User: The target is an IrrE N-terminal-like domain-containing protein from Lactobacillaceae.

Target sequence: MKLPKQVKVSGIIYSIVEKKHPEDEGHTVWGFTDYEISKIYIRKGLSEQKKRQTLMHELVHAMLHEAGEDERCNDESIVNPLGNMLDQVLQDNPELINR

Starting minibinder: SDEENEEAFEVLLEVMEIIVRAILKPELYSADVIERLFGRKFGRISPAKAISILRSLIKQLKKFRDSTKDPELKRTLATIIEGSQRVLAAAEAQ

This is the structural model for those sequences.
Amino acid sequence: MKLPKQVKVSGIIYSIVEKKHPEDEGHTVWGFTDYEISKIYIRKGLSEQKKRQTLMHELVHAMLHEAGEDERCNDESIVNPLGNMLDQVLQDNPELINR
Amino acid sequence: SDEENEEAFEVLLEVMEIIVRAILKPELYSADVIERLFGRKFGRISPAKAISILRSLIKQLKKFRDSTKDPELKRTLATIIEGSQRVLAAAEAQ
Repeated sequence: MKLPKQVKVSGIIYSIVEKKHPEDEGHTVWGFTDYEISKIYIRKGLSEQKKRQTLMHELVHAMLHEAGEDERCNDESIVNPLGNMLDQVLQDNPELINR
Repeated sequence: SDEENEEAFEVLLEVMEIIVRAILKPELYSADVIERLFGRKFGRISPAKAISILRSLIKQLKKFRDSTKDPELKRTLATIIEGSQRVLAAAEAQ
């Protein structure tokens, strides 16, 4: 099951790029959202389920940022529940992302 | 069918964007504003699909709220549920 190549968030097209070692502040991470260039990086070596889970998490960061919430878009106490909800809905409705 | 699956995923994301806005800026996203936003985003797609997705999201949020023991997470989920229910009510008023 493949990740989408791009996702539109509030009219902004985010590119989804798989990368061997995405880094945030010098640390290798599973995913990273770069708001300035509208890119989401996902670690290449993750299982397909973990790639999807990570993408849902990063999409919530982008949604909050594009809604004008510069501080809260990095607040994991909000991002985590929304990301988990999105991932759970996709697990329950696999036709939404299945190709 | 591939384009239908991509549209369904986009419907889910658009619903999420409305929920996020309703939660973060409730003073800007009144019932009337949500109704107009919902109509604009789903005018080409049956609103029934968007409402079904929204009900599924709310069901999952309530399940998460009831299963966690972390009181701060419970409060955050309650806020998200209330915002999602406002979006559902506005969508169903159409």

How does this design sit?

Expert: Its first helix lays Phe9, Leu12, Leu13, Met16, Val20 and Leu24 along a largely hydrophobic target surface that includes Met63, Leu64, Leu86 and Leu90. Binder Glu17 and Arg21 hydrogen-bond to target Ser10, while Leu57, Leu61 and Phe64 of the binder's third helix gather around target Met85. All structures and outcomes here are computed predictions, with no binding measured.

User: What does the first step, D2E with K74R, do?

Expert: Predicted binding is unchanged, so the start remains the parent sequence. Glu2 keeps the charge of Asp2 but loses its salt bridge to target Arg99. Position 74, in the fourth helix, has no lasting target contact either way.

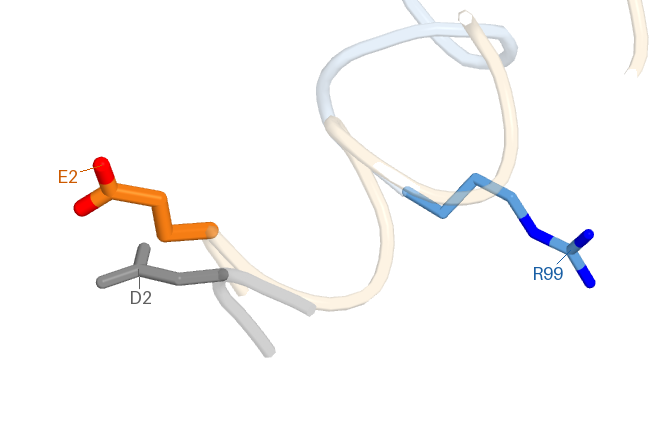
D2E beside target Arg99, with the old side chain gray, the new one orange and target residues blue. Each close-up shows one of several predicted models, with close polar atoms joined by dashes; the text counts only contacts that most of the models share.

User: And L24V with L57K?

Expert: The pair is predicted to bind far worse. Leu24 originally meets target Leu64, Glu69 and Arg72, and Leu57 meets target Met85 and Val89. The variant cannot be placed reliably, but valine's shorter reach and lysine's charge on a greasy patch are plausible costs.

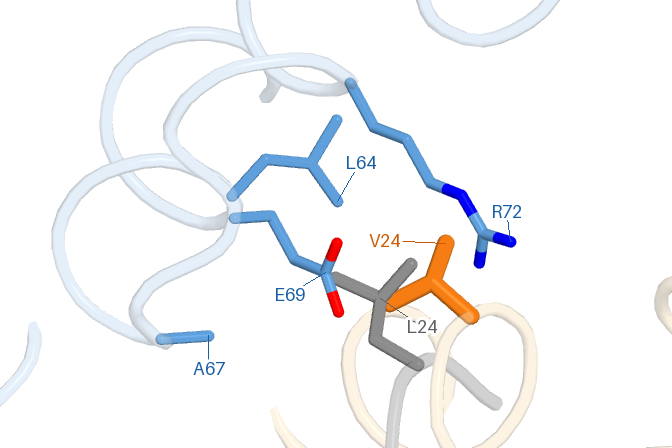
L24V with target Leu64, Glu69 and Arg72.

User: What about E17M and L57Y?

Expert: Predicted binding is reduced, and the binder's placement is uncertain. Methionine cannot reproduce Glu17's hydrogen bonds to target Ser10, and tyrosine may crowd target Met85 and Val89. Either could be responsible.

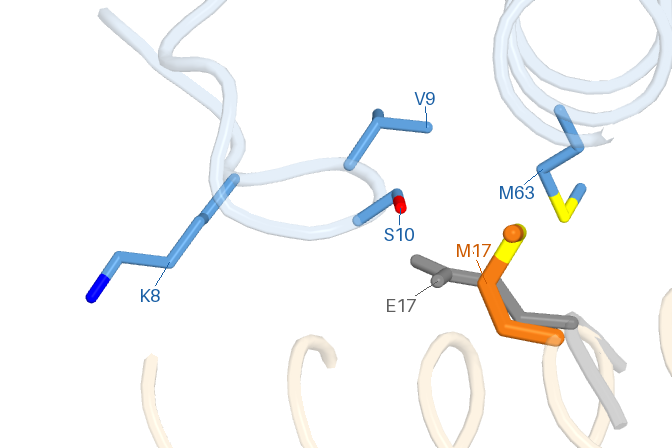
E17M with target Val9, Ser10 and Met63.

User: How does D2E fare alongside K25R?

Expert: Predicted binding stays about level. In a binder loop, Arg25 forms a salt bridge with target Glu69, which Lys25 only grazes, while position 2 loses its bridge to target Arg99. Neither mutation is kept.

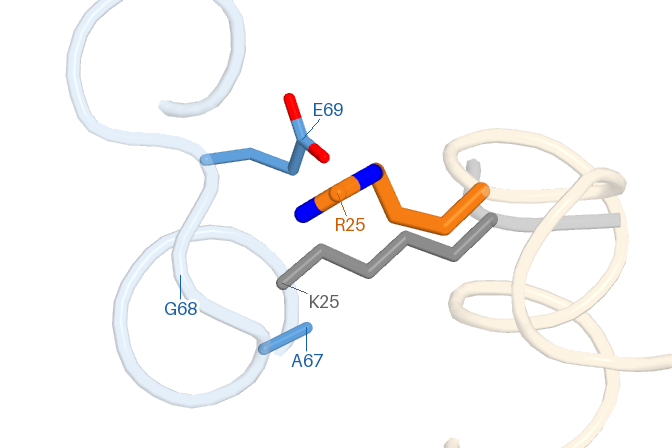
K25R near target Ala67, Gly68 and Glu69.

User: What follows from L13Y with F64N?

Expert: They are predicted to diminish binding, leaving no trustworthy pose. Tyrosine may be too bulky where Leu13 meets target Met63, and asparagine offers less nonpolar surface than Phe64 presents to target Asn84 and Met85.

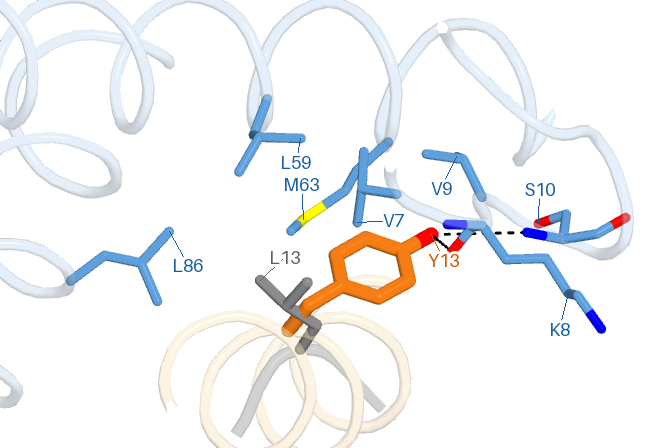
L13Y among target Val7, Leu59, Met63 and Leu86.

User: And E6D with F64L?

Expert: Predicted binding is essentially unchanged. Asp6 gives up a marginal contact with target Arg99, and Leu64 loses the ring's contacts with target Asn84 and Met85. The ring seems dispensable here, though the parent sequence stays.

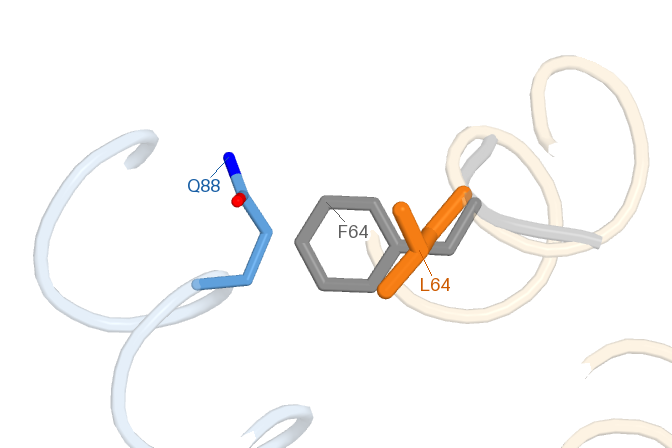
F64L near target Gln88, with the old binder overlaid on the new pose.

User: What if L24R accompanies L57K?

Expert: Predicted binding is greatly reduced, with no dependable placement. Charged side chains replace the leucines facing target Leu64 and Met85. Both Lys57 variants fare similarly, which casts suspicion on lysine, but both also remove binder Leu24.

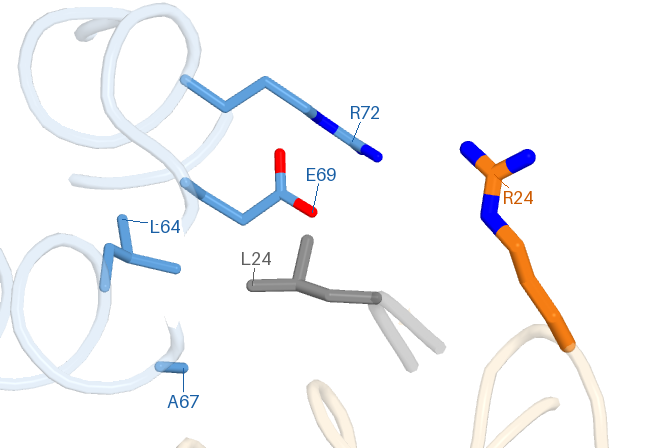
L24R overlaid on the earlier pose, near target Leu64, Glu69 and Arg72.

User: How about F9L and Q60R?

Expert: This variant is predicted to bind about equally well and is not adopted. Leu9 keeps target Met56 and trades target Leu90 for Leu59. Arg60 turns a hydrogen bond with target Asp92 into a salt bridge, but binder Leu13, Met16 and Glu17 lose some packing.

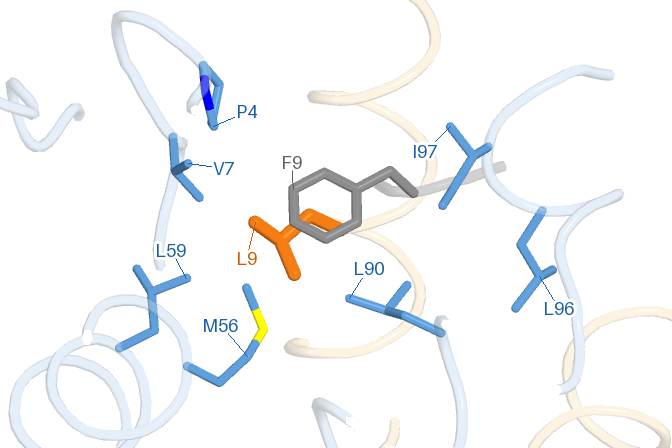
F9L among target Met56, Leu59 and Leu90.

User: What do I45R and L57I do?

Expert: They are predicted to boost binding greatly, and both enter the parent sequence. Loop position 45 makes no sustained target contact before or after. Ile57 keeps target Met85 but loses Val89, so the contacts do not explain the gain.

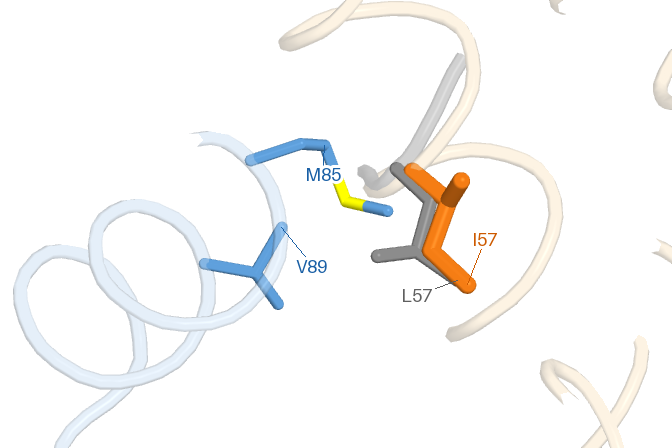
L57I beside target Met85 and Val89.

User: From there, what about E17N with I57L?

Expert: Predicted binding is sharply reduced. Asn17 still hydrogen-bonds to target Ser10 but loses the bond to its backbone and the packing against target Val9 and Met63, perhaps through shorter reach. Leu57 regains target Val89, so touching that residue is no guarantee of benefit.

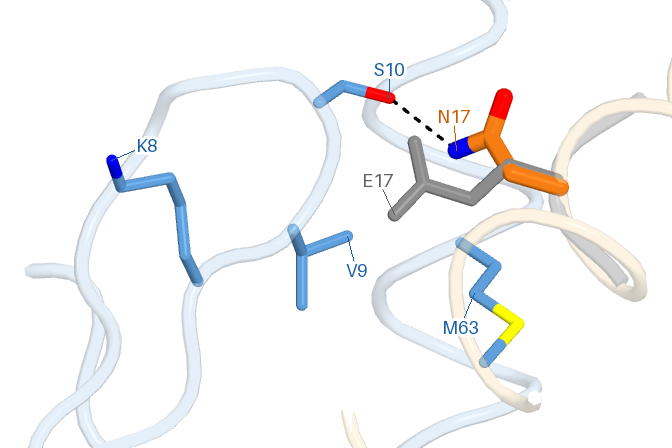
E17N with target Val9, Ser10 and Met63.

User: And A8R with L13V?

Expert: Predicted binding holds steady, as does the parent sequence. Arg8 retains target Leu96 and reaches Glu95, while Val13 retains target Met63 and adds Val7. A smaller hydrophobic residue appears tolerable at position 13.

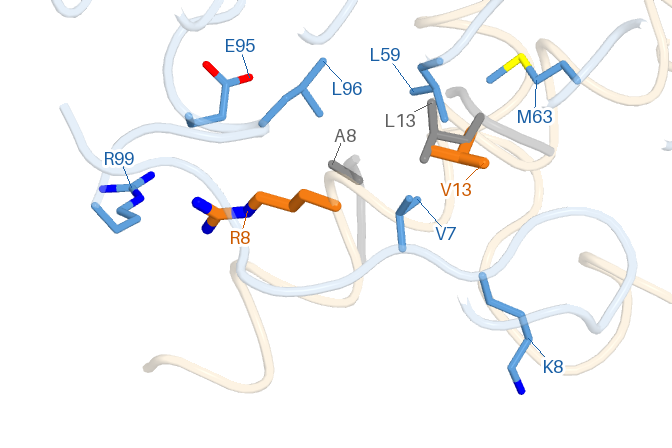
L13V and A8R with target Val7, Met63, Glu95 and Leu96.

User: What happens with E17Y and I57F?

Expert: The design is predicted to bind much worse. Tyr17 reaches target Glu66 and Ala67 but loses the bond to Ser10's backbone, and Phe57 adds target Leu82 and Val89. Meanwhile binder Met16 loses target Met85, and binder Arg21 loses target Ser10 and Ala67, suggesting that the rings displace their neighbors.

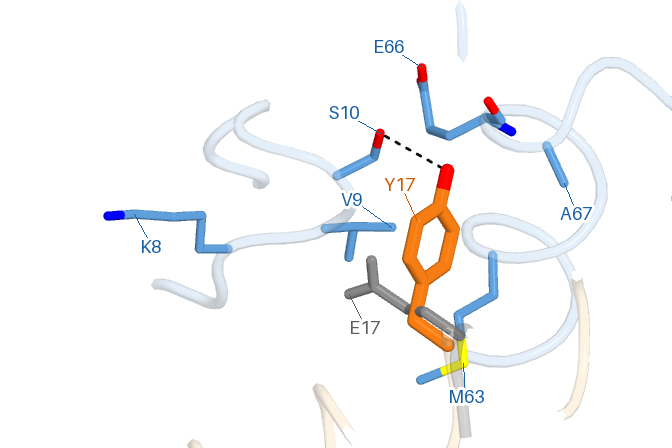
E17Y with target Ser10, Met63, Glu66 and Ala67.

User: And F9R with I57L?

Expert: These are predicted to diminish binding severely, and no reliable arrangement emerges. Arginine brings charge to where Phe9 rests against hydrophobic target Met56 and Leu90, a likely mismatch, although reverting Ile57 may contribute.

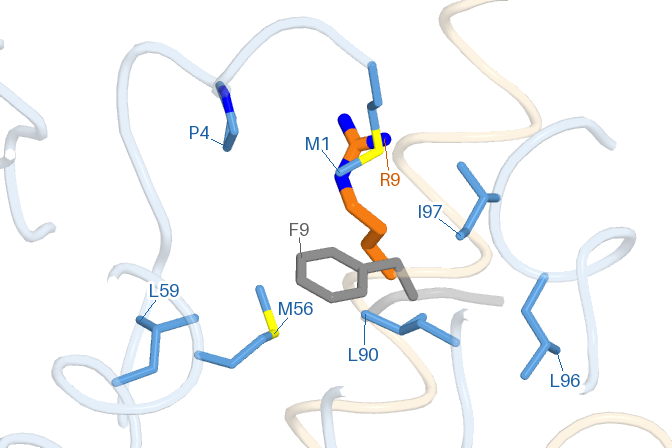
F9R among target Met56, Leu90 and Leu96.

User: How do E7L and I57V fare?

Expert: Predicted binding is improved, and both are carried forward. Position 7, in the first helix, has no stable target contact either way. Val57 meets target Val89 instead of Met85, and binder Asn5 gains target Glu95. Compact valine may seat the helix better, but its effect is not isolated.

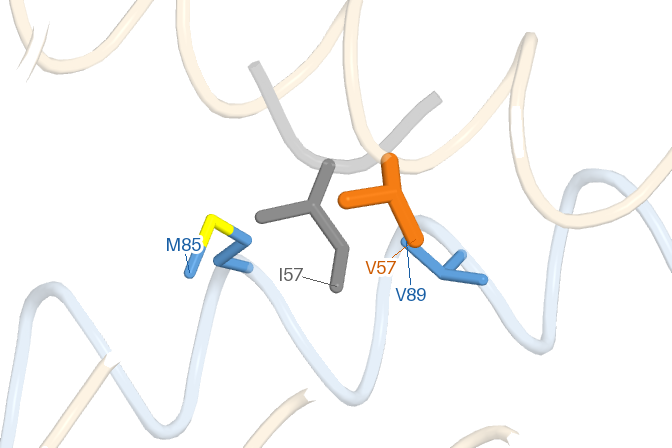
I57V beside target Met85 and Val89.

User: What about E17T with Q60Y?

Expert: Predicted binding is about the same, so neither stays. Thr17 loses the hydrogen bonds to target Ser10, while Tyr60 and binder Ser56 gain hydrogen bonds to target Asp92. The gains may offset the loss.

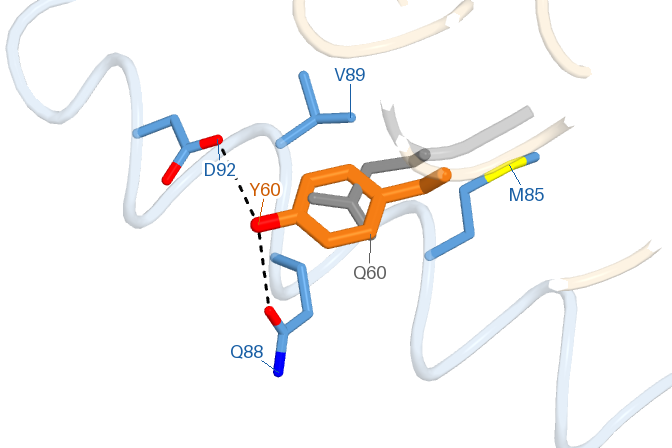
Q60Y with target Met85, Gln88, Val89 and Asp92.

User: And R45I with K62E?

Expert: This step is predicted to boost binding and gives the new parent sequence. Neither loop position 45 nor third-helix position 62 steadily contacts the target, before or after. Binder Ser56 gains a hydrogen bond to target Asp92, so the effect may be indirect.

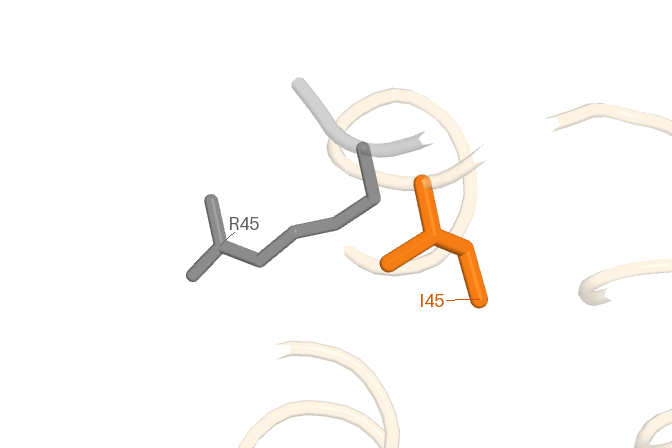
R45I, with no target residue close enough to draw.

User: What do N5D and Q60R do?

Expert: Predicted binding is strongly reduced. Asp5 exchanges contact with target Glu95 for a salt bridge to Arg99, and binder Arg60 bridges to target Asp92. However, binder Phe9, Leu13 and Met16 lose target Leu96, Leu86 and Leu82 respectively, though other packing forms. Q60R appears earlier in a neutral pair, so Asp5 or the changed background may matter.

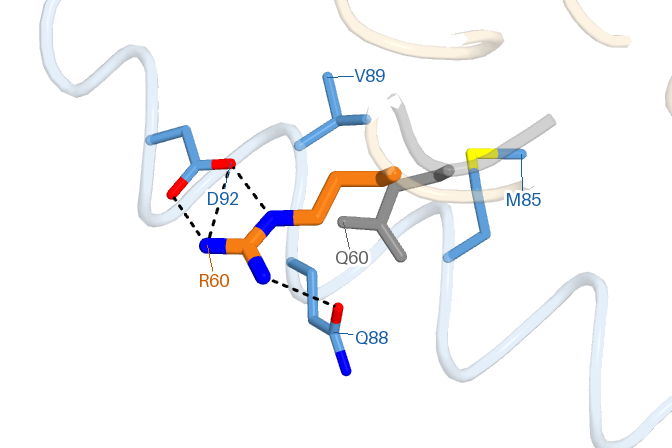
Q60R with target Met85, Gln88, Val89 and Asp92.

User: How about M16F and E17D?

Expert: They leave predicted binding unchanged and are not retained. Phe16 holds target Met63, Met85 and Leu86 but loses Leu82. The shorter Asp17 keeps only a hydrogen bond to target Ser10. New first-helix contacts with target Val7, Met56 and Arg99 may compensate.

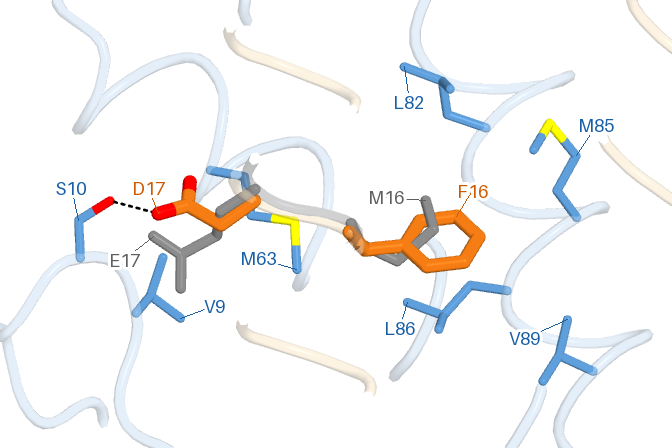
M16F and E17D with target Ser10, Met63, Leu82, Met85 and Leu86.

User: And E17L with R21E?

Expert: That variant is predicted to bind worse. Leu17 still touches target Ser10 and Met63, and Glu21 merely brushes target Ala67. Neither hydrogen-bonds to Ser10 any longer, a plausible reason for the decline.

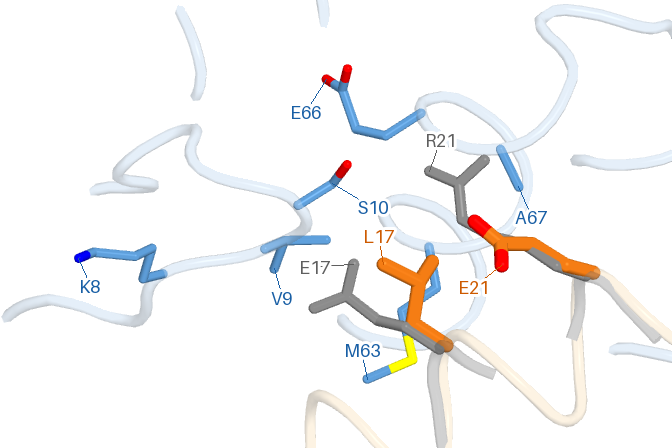
E17L and R21E with target Ser10, Met63 and Ala67.

User: Which design is best overall?

Expert: The one carrying E7L, L57V and K62E, with position 45 back to isoleucine. It is predicted to bind far better than the start, with a confidently modelled interface.

Final sequence: SDEENELAFEVLLEVMEIIVRAILKPELYSADVIERLFGRKFGRISPAKAISILRSVIKQLEKFRDSTKDPELKRTLATIIEGSQRVLAAAEAQ

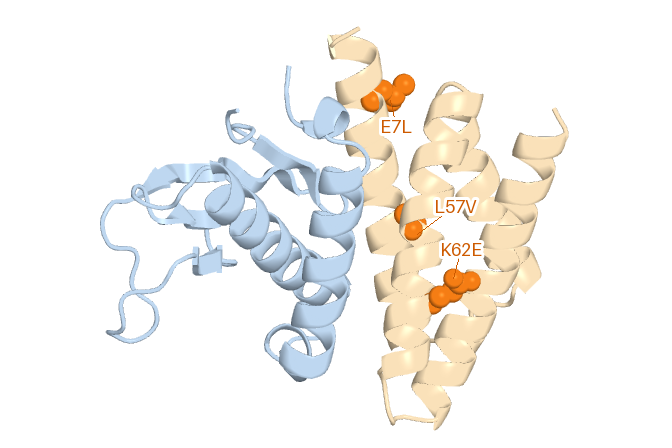
The final complex, with the target pale blue, the binder pale orange and side chains differing from the start as orange spheres.

User: What does this target want from a binder?

Expert: The predictions favor a hydrophobic first-helix face at positions 9, 12, 13, 16, 20, 23 and 24, covering target Met63, Leu64, Leu82, Leu86 and Leu90. Binder Leu9, Val13 and Phe16 appear tolerated. Target Ser10 seems to want a hydrogen-bond partner, supplied by binder Glu17 and Arg21, although Thr17 and Asp17 each occur in neutral pairs.

On the third helix, they favor beta-branched valine or isoleucine at 57, facing target Met85 and Val89, with binder Gln60 and Leu61 alongside. Binder Ser52, Ser56, Lys49 and Lys59 provide polar partners for target Asp92, Asn93 and Glu95.

Because mutations come in pairs, individual preferences are inferences. Still, the predictions argue against charge at 9 or 57, aromatic rings at 57, removing both partners of target Ser10, and gaining salt bridges at the expense of first-helix packing.